Q: The target is a PqqD family protein from Paenibacillus: MKIARSEETATTSLSEECIVLDINNGEYFGLEGALMELWLELETGTREFDQILSKWKSEFDQSEAELTDILQNAIQELWAKNLVKVDAS

The starting binder is a nanobody: EVQLVESGGGLVQPGRSLTLSCAASGFTFSINAMGWYRQAPGKQRELVAAIYRESINYADSVKGRFTISRDNAKNSIYLQMNSLRPEDTALYYCAALVLSELALYWGQGTQVTVSS

Computed backbone of the complex, before any changes:
Amino acid sequence: MKIARSEETATTSLSEECIVLDINNGEYFGLEGALMELWLELETGTREFDQILSKWKSEFDQSEAELTDILQNAIQELWAKNLVKVDAS
Amino acid sequence: EVQLVESGGGLVQPGRSLTLSCAASGFTFSINAMGWYRQAPGKQRELVAAIYRESINYADSVKGRFTISRDNAKNSIYLQMNSLRPEDTALYYCAALVLSELALYWGQGTQVTVSS
Repeated sequence: MKIARSEETATTSLSEECIVLDINNGEYFGLEGALMELWLELETGTREFDQILSKWKSEFDQSEAELTDILQNAIQELWAKNLVKVDAS
Repeated sequence: EVQLVESGGGLVQPGRSLTLSCAASGFTFSINAMGWYRQAPGKQRELVAAIYRESINYADSVKGRFTISRDNAKNSIYLQMNSLRPEDTALYYCAALVLSELALYWGQGTQVTVSS
């Protein structure tokens, strides 16, 4: 699964969150925790699910099963907000 | 096999209402994000509404007129469309993000036509 930021967004980073504007809808989203971490992973372009998961396994003490759940939930949240697009690998 | 089957489309007059349904099978329904998209002739497919747990998102053009809902017991999502306008004319697609397969699935679509 490939994940990328939707087009036409603007990001402002604060210390503990990102504020994301959906330019076409004029909506603001505050992203914290895992949502912020996923959003930041996508800053430089499209990422594979396994690439993000591998990076998180090296950075966090949680188990692979826990990190897989967290990443899956984060993708679904951002997809439902229309902030990310997903595609087959 | 994942299947999404839309129904409830048709020809209606402006200002009338329709309810679209999408029956899902082949995955664990309750834990996956789902949504409605639409595509008018010559235009790109666009989001109408999406639902994940308690999070609901609408396109600005349909806010206040359309309502997405979810019935986990029936493995279905719905789109209640009120105050329909000619610009709502499109093929409406059900979508599911099925993370056990790391894939986005689409239904075949149901046509909604709003005309006098």

Where do they meet?

A: All structures and outcomes here are computed predictions, unconfirmed by measurement. Numbering runs sequentially along each chain, without an antibody scheme. The site centres on the target helix spanning Q72 to K81. Binder A33, Y37, A95, L97 and L104 surround its W79, while CDR3 reaches target M1 and F49, and binder K63 forms a salt bridge with target E27.

Q: What do L99Y and A103V do in the binder's CDR3?

A: L99 rests on target Q72 and Q76, while A103 only grazes target M1. The variant is a predicted loss, so the start remains the running best. Y99 adds hydrogen bonds with target Q72 and the D69 backbone, and V103 stays peripheral. These contacts don't explain the loss.

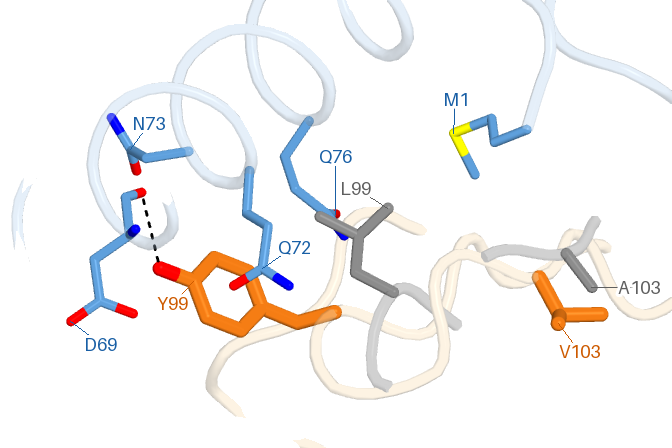
L99Y and A103V near target M1, Q72 and Q76, with old side chains gray, new ones orange and target residues blue. The close-ups each come from a single predicted structure, whose polar contacts are dashed; the text counts only contacts that most of the models share.

Q: How about A33Y with S55E?

A: A33, in CDR1, sits against target Q76 and W79; S55, in CDR2, skims target E77 and K81. Predicted affinity decreases sharply, and no reliable binding arrangement emerges. Tyrosine may not fit alanine's space, though either replacement could be responsible.

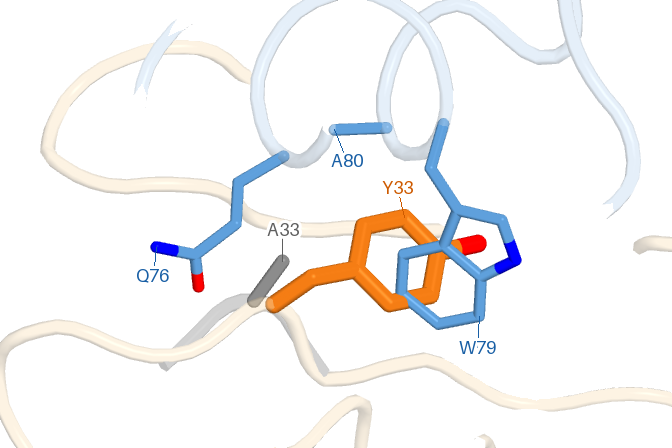
A33Y laid onto the earlier design's pose, with target Q76, W79 and A80.

Q: And I51L with L102W?

A: I51, in CDR2, hardly reaches target A80, while L102, in CDR3, lies on target M1 and F49. The pair brings a predicted loss. L51 remains marginal, and W102 keeps F49 but trades M1 for target Q72, perhaps because its ring is too bulky to settle there.

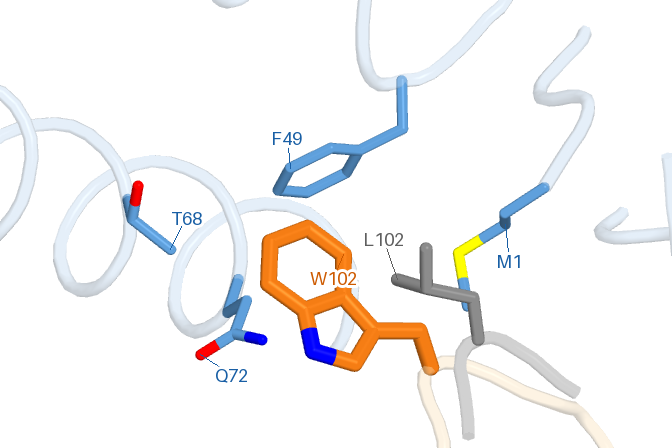
L102W with target M1, F49, T68 and Q72.

Q: What happens with M34W and N57Y?

A: M34, in CDR1, brushes target W79. N57, in CDR2, hydrogen-bonds to the backbone of target A80 and K81. Predicted affinity increases, and both replacements enter the running best. Y57 lies against target K81 and N82 and hydrogen-bonds to N82, while binder S55 gains a bond to K81. W34 still makes little contact, so the tyrosine's broad surface is the likelier cause, although it isn't isolated.

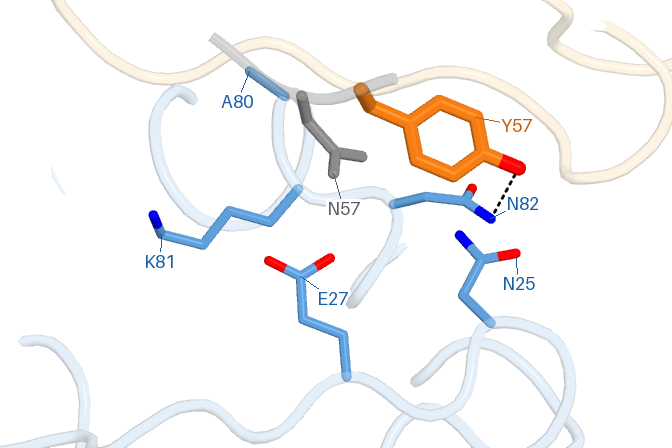
N57Y with target A80, K81 and N82.

Q: What about S100G alone?

A: S100, in CDR3, makes only glancing contact with target Q72. The result is a predicted loss. Glycine's contact is just as faint, so the cost may come from a floppier loop.

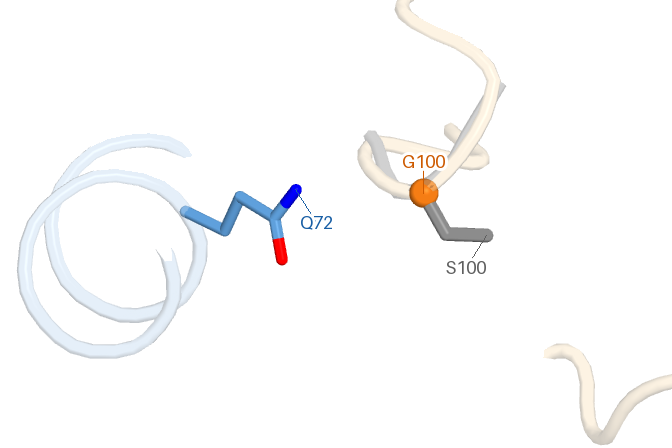
S100G beside target Q72.

Q: Suppose Y57N is paired with L104V?

A: Y57 engages target K81 and N82, and L104, in CDR3, now only skims target M1, W79, V86 and A88. Predicted affinity decreases. N57 recovers its bonds to the target backbone and V104 meets V86, but hydrogen bonds from binder Y37 to W79 and binder S55 to K81 disappear. This fits a preference for tyrosine at 57, though L104V may contribute.

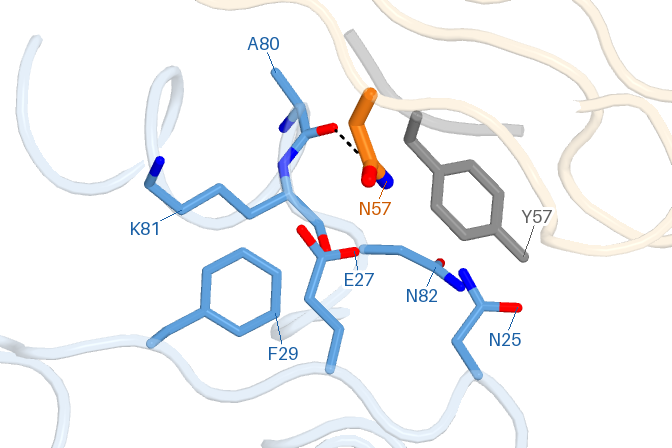
Y57N with target F29, A80, K81 and N82.

Q: How does S55D fare?

A: S55 hydrogen-bonds to target K81. Predicted affinity is essentially unchanged, and serine stays. Aspartate forms a salt bridge with K81 but also sits near the negatively charged target E77, so attraction and repulsion may cancel.

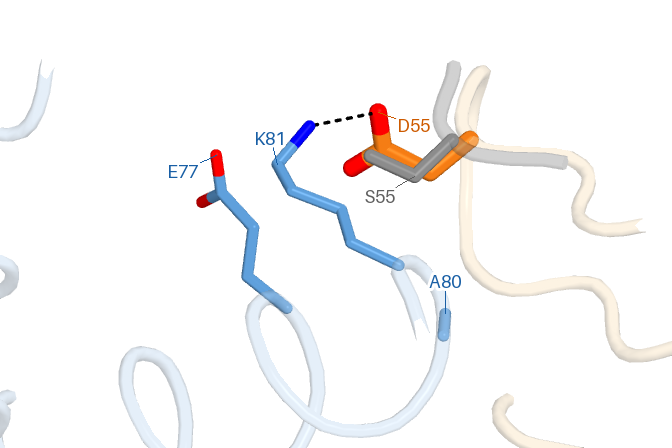
S55D with target E77, A80 and K81.

Q: What comes of G35Q with Y52N?

A: G35, in CDR1, grazes target W79. Y52, in CDR2, hydrogen-bonds to target N73 and covers Q76 and E77. The predicted loss is large, with no dependable placement of the binder. Glutamine may crowd W79, and asparagine may be too short to replace the ring.

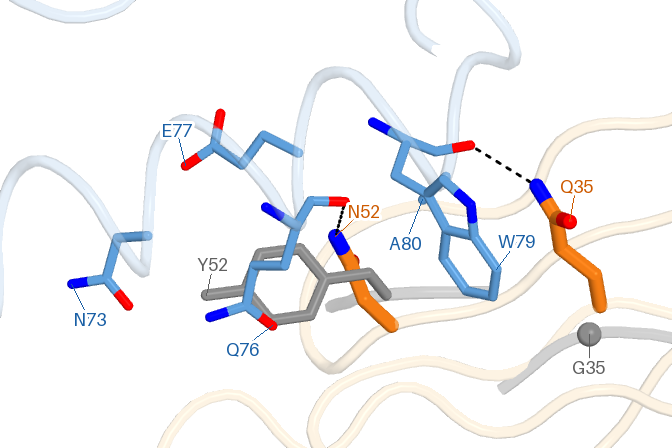
Y52N and G35Q with target N73, Q76, E77 and W79.

Q: And L99M by itself?

A: In the running best, L99 touches target M1, Q72, I75 and Q76, and its backbone hydrogen-bonds to Q72. This is a predicted gain, and it is carried forward. Methionine keeps all of that and also reaches target F49. Its flexible, unbranched chain probably extends further into this hydrophobic patch than leucine can.

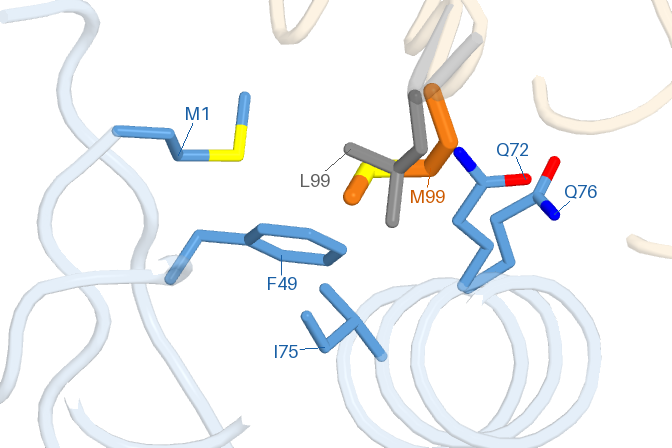
L99M with target M1, F49, Q72, I75 and Q76.

Q: What do A33S and Y52R do?

A: A33 touches target Q76 and W79, and Y52 spans target N73, Q76 and E77. Predicted affinity decreases. S33 hydrogen-bonds to Q76, while R52 keeps tyrosine's partners and adds target A80, so the contacts give no clear reason. Stripping water from these more polar groups may cost more than their bonds repay.

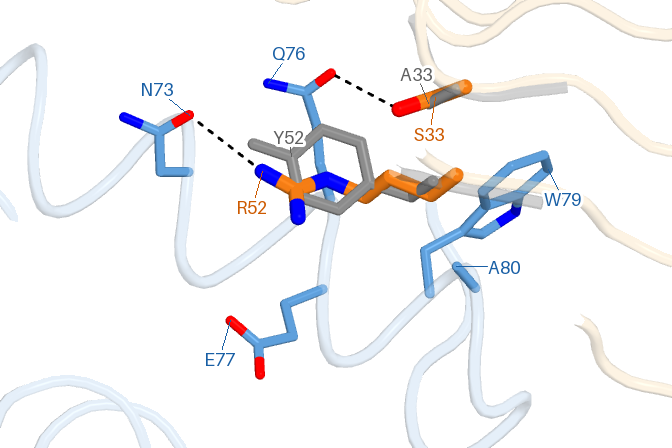
Y52R and A33S with target N73, Q76, E77 and W79.

Q: How about G35D with L102F?

A: G35 lies at the edge of target W79, and L102 rests on target M1 and F49. A large predicted loss follows. F102 keeps both partners, whereas D35 presses against W79 and binder Y37 loses its packing and hydrogen bond there. Burying a charge beside the tryptophan is a plausible cause, though phenylalanine may share the blame.

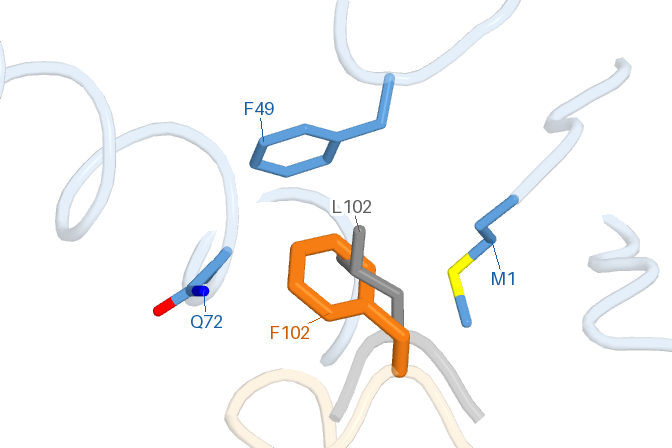
L102F with target M1, F49 and Q72.

Q: And M99I with L102W?

A: Both original residues touch target M1 and F49, and M99 also holds target Q72, I75 and Q76. Predicted affinity decreases steeply. W102 retains M1 and F49, but I99 loses F49 and its backbone bond to Q72. A branched chain near a bulky ring may shift the loop.

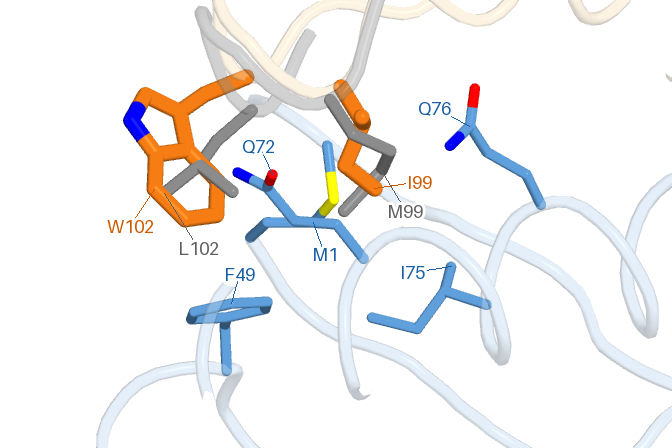
M99I and L102W with target M1, F49, Q72 and I75.

Q: What happens with Y52N and L104W?

A: Y52 lies along target N73, Q76 and E77, and L104 now sits against target W79 and V86. The variant suffers a large predicted loss, and its position on the target is uncertain. Both variants containing Y52N behave this way, suggesting the ring matters, but each also enlarges a residue beside W79.

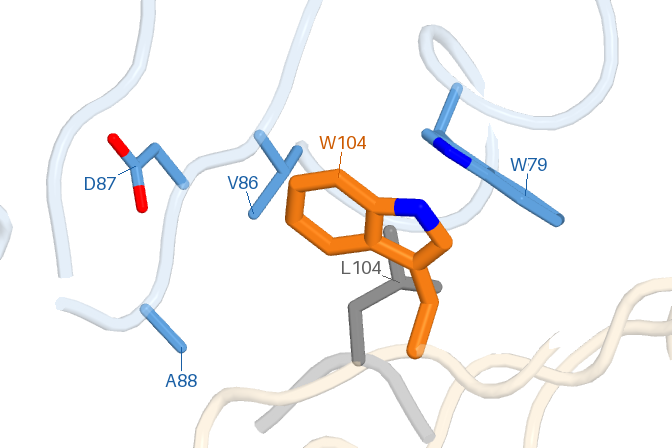
L104W with target W79, V86, D87 and A88.

Q: What about I56A with L102Q?

A: I56, in CDR2, has no consistent target contact, while L102 touches target M1 and F49. A predicted gain makes this variant the running best. A56 stays out of contact, and Q102 keeps both partners while hydrogen-bonding to M1's backbone. Binder Y57 gains contact with target F29 and A80 and moves its hydrogen bond from N82 to K81, while binder Y37 and Y52 lose theirs. Glutamine's ability to both pack and bond may explain the gain, but I56A could help by repositioning CDR2.

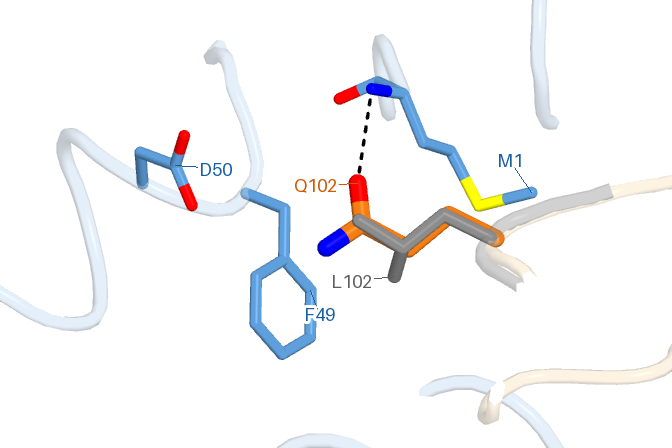
L102Q with target M1, F49 and D50.

Q: How does L97W fare?

A: L97, in CDR3, nestles against target Q76 and W79. Predicted affinity decreases greatly. Tryptophan reaches target M1, I75 and V86 but leaves W79, and binder M99 loses target M1, F49 and I75. The ring seems to displace a well-placed neighbour.

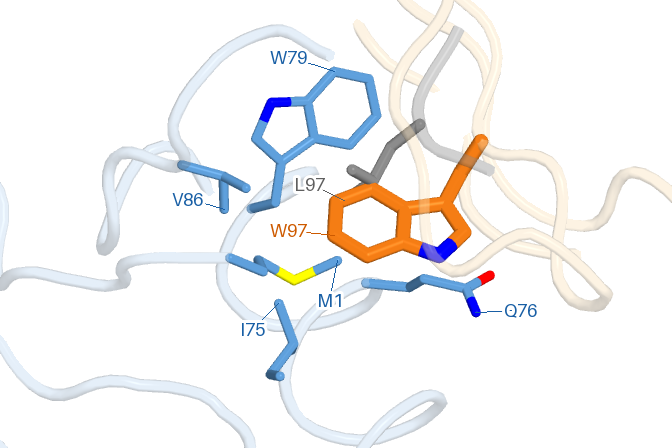
L97W with target M1, I75, Q76, W79 and V86.

Q: Suppose M99L and Q102L come together?

A: M99 spans the patch from target F49 to Q76, and Q102 bonds to target M1's backbone. The outcome is a predicted loss. The leucines touch the same target residues, F49 included, but the bond to M1 vanishes. That suggests the bond is useful, although methionine's fit may matter too.

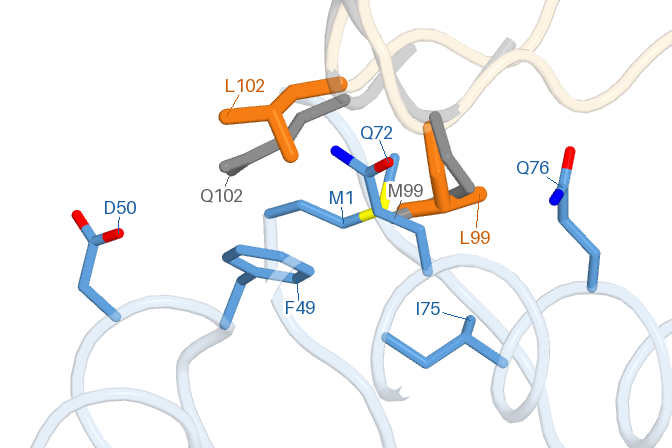
M99L and Q102L with target M1, F49, Q72 and I75.

Q: And I51L with A59H?

A: These CDR2 residues only brush target A80 and N25, respectively. Predicted affinity holds about steady, and neither replacement is kept. Both new side chains remain marginal, which probably explains the tolerance and points to L102W as the cause of the earlier loss with I51L.

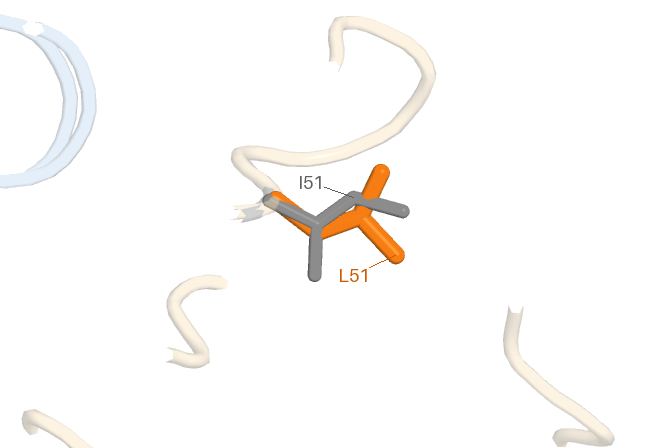
I51L, with no target residue close enough to draw.

Q: Which design is best overall?

A: The one carrying M34W, I56A, N57Y, L99M and L102Q, a large predicted gain over the start with a confidently modelled interface: EVQLVESGGGLVQPGRSLTLSCAASGFTFSINAWGWYRQAPGKQRELVAAIYRESAYYADSVKGRFTISRDNAKNSIYLQMNSLRPEDTALYYCAALVMSEQALYWGQGTQVTVSS

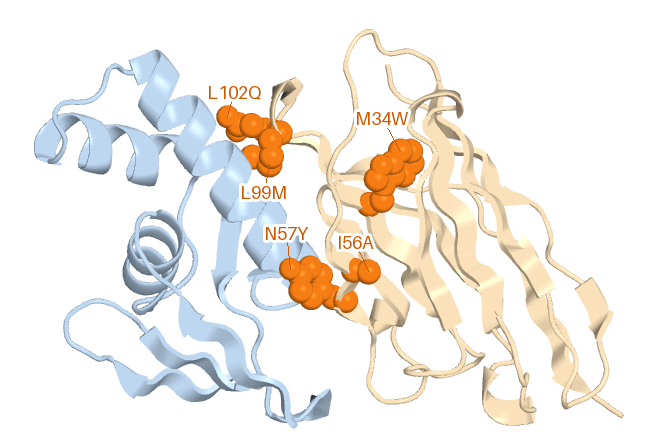
The whole final complex, target pale blue and binder pale orange, with side chains that differ from the start as orange spheres.

Q: What does this target want from a binder?

A: The predictions favor a snug, mostly nonpolar surround for target W79, built from binder A33, Y37, A95, L97 and L104, with glycine at 35. They favor tyrosine at binder 52, over target Q76 and E77, and at 57, against target F29, A80 and K81. Near target M1 and F49, they favor flexible methionine at binder 99 and glutamine at 102, which can bond to the target backbone.

They disfavor tryptophan at binder 97 and glycine at 100. Less certainly, since those replacements come in pairs, they disfavor bulk or polarity at 33 and 35, losing the ring at 52, and aromatic side chains at 99, 102 or 104. Extra contacts alone don't ensure a predicted gain, especially when a side chain displaces its neighbours to make them.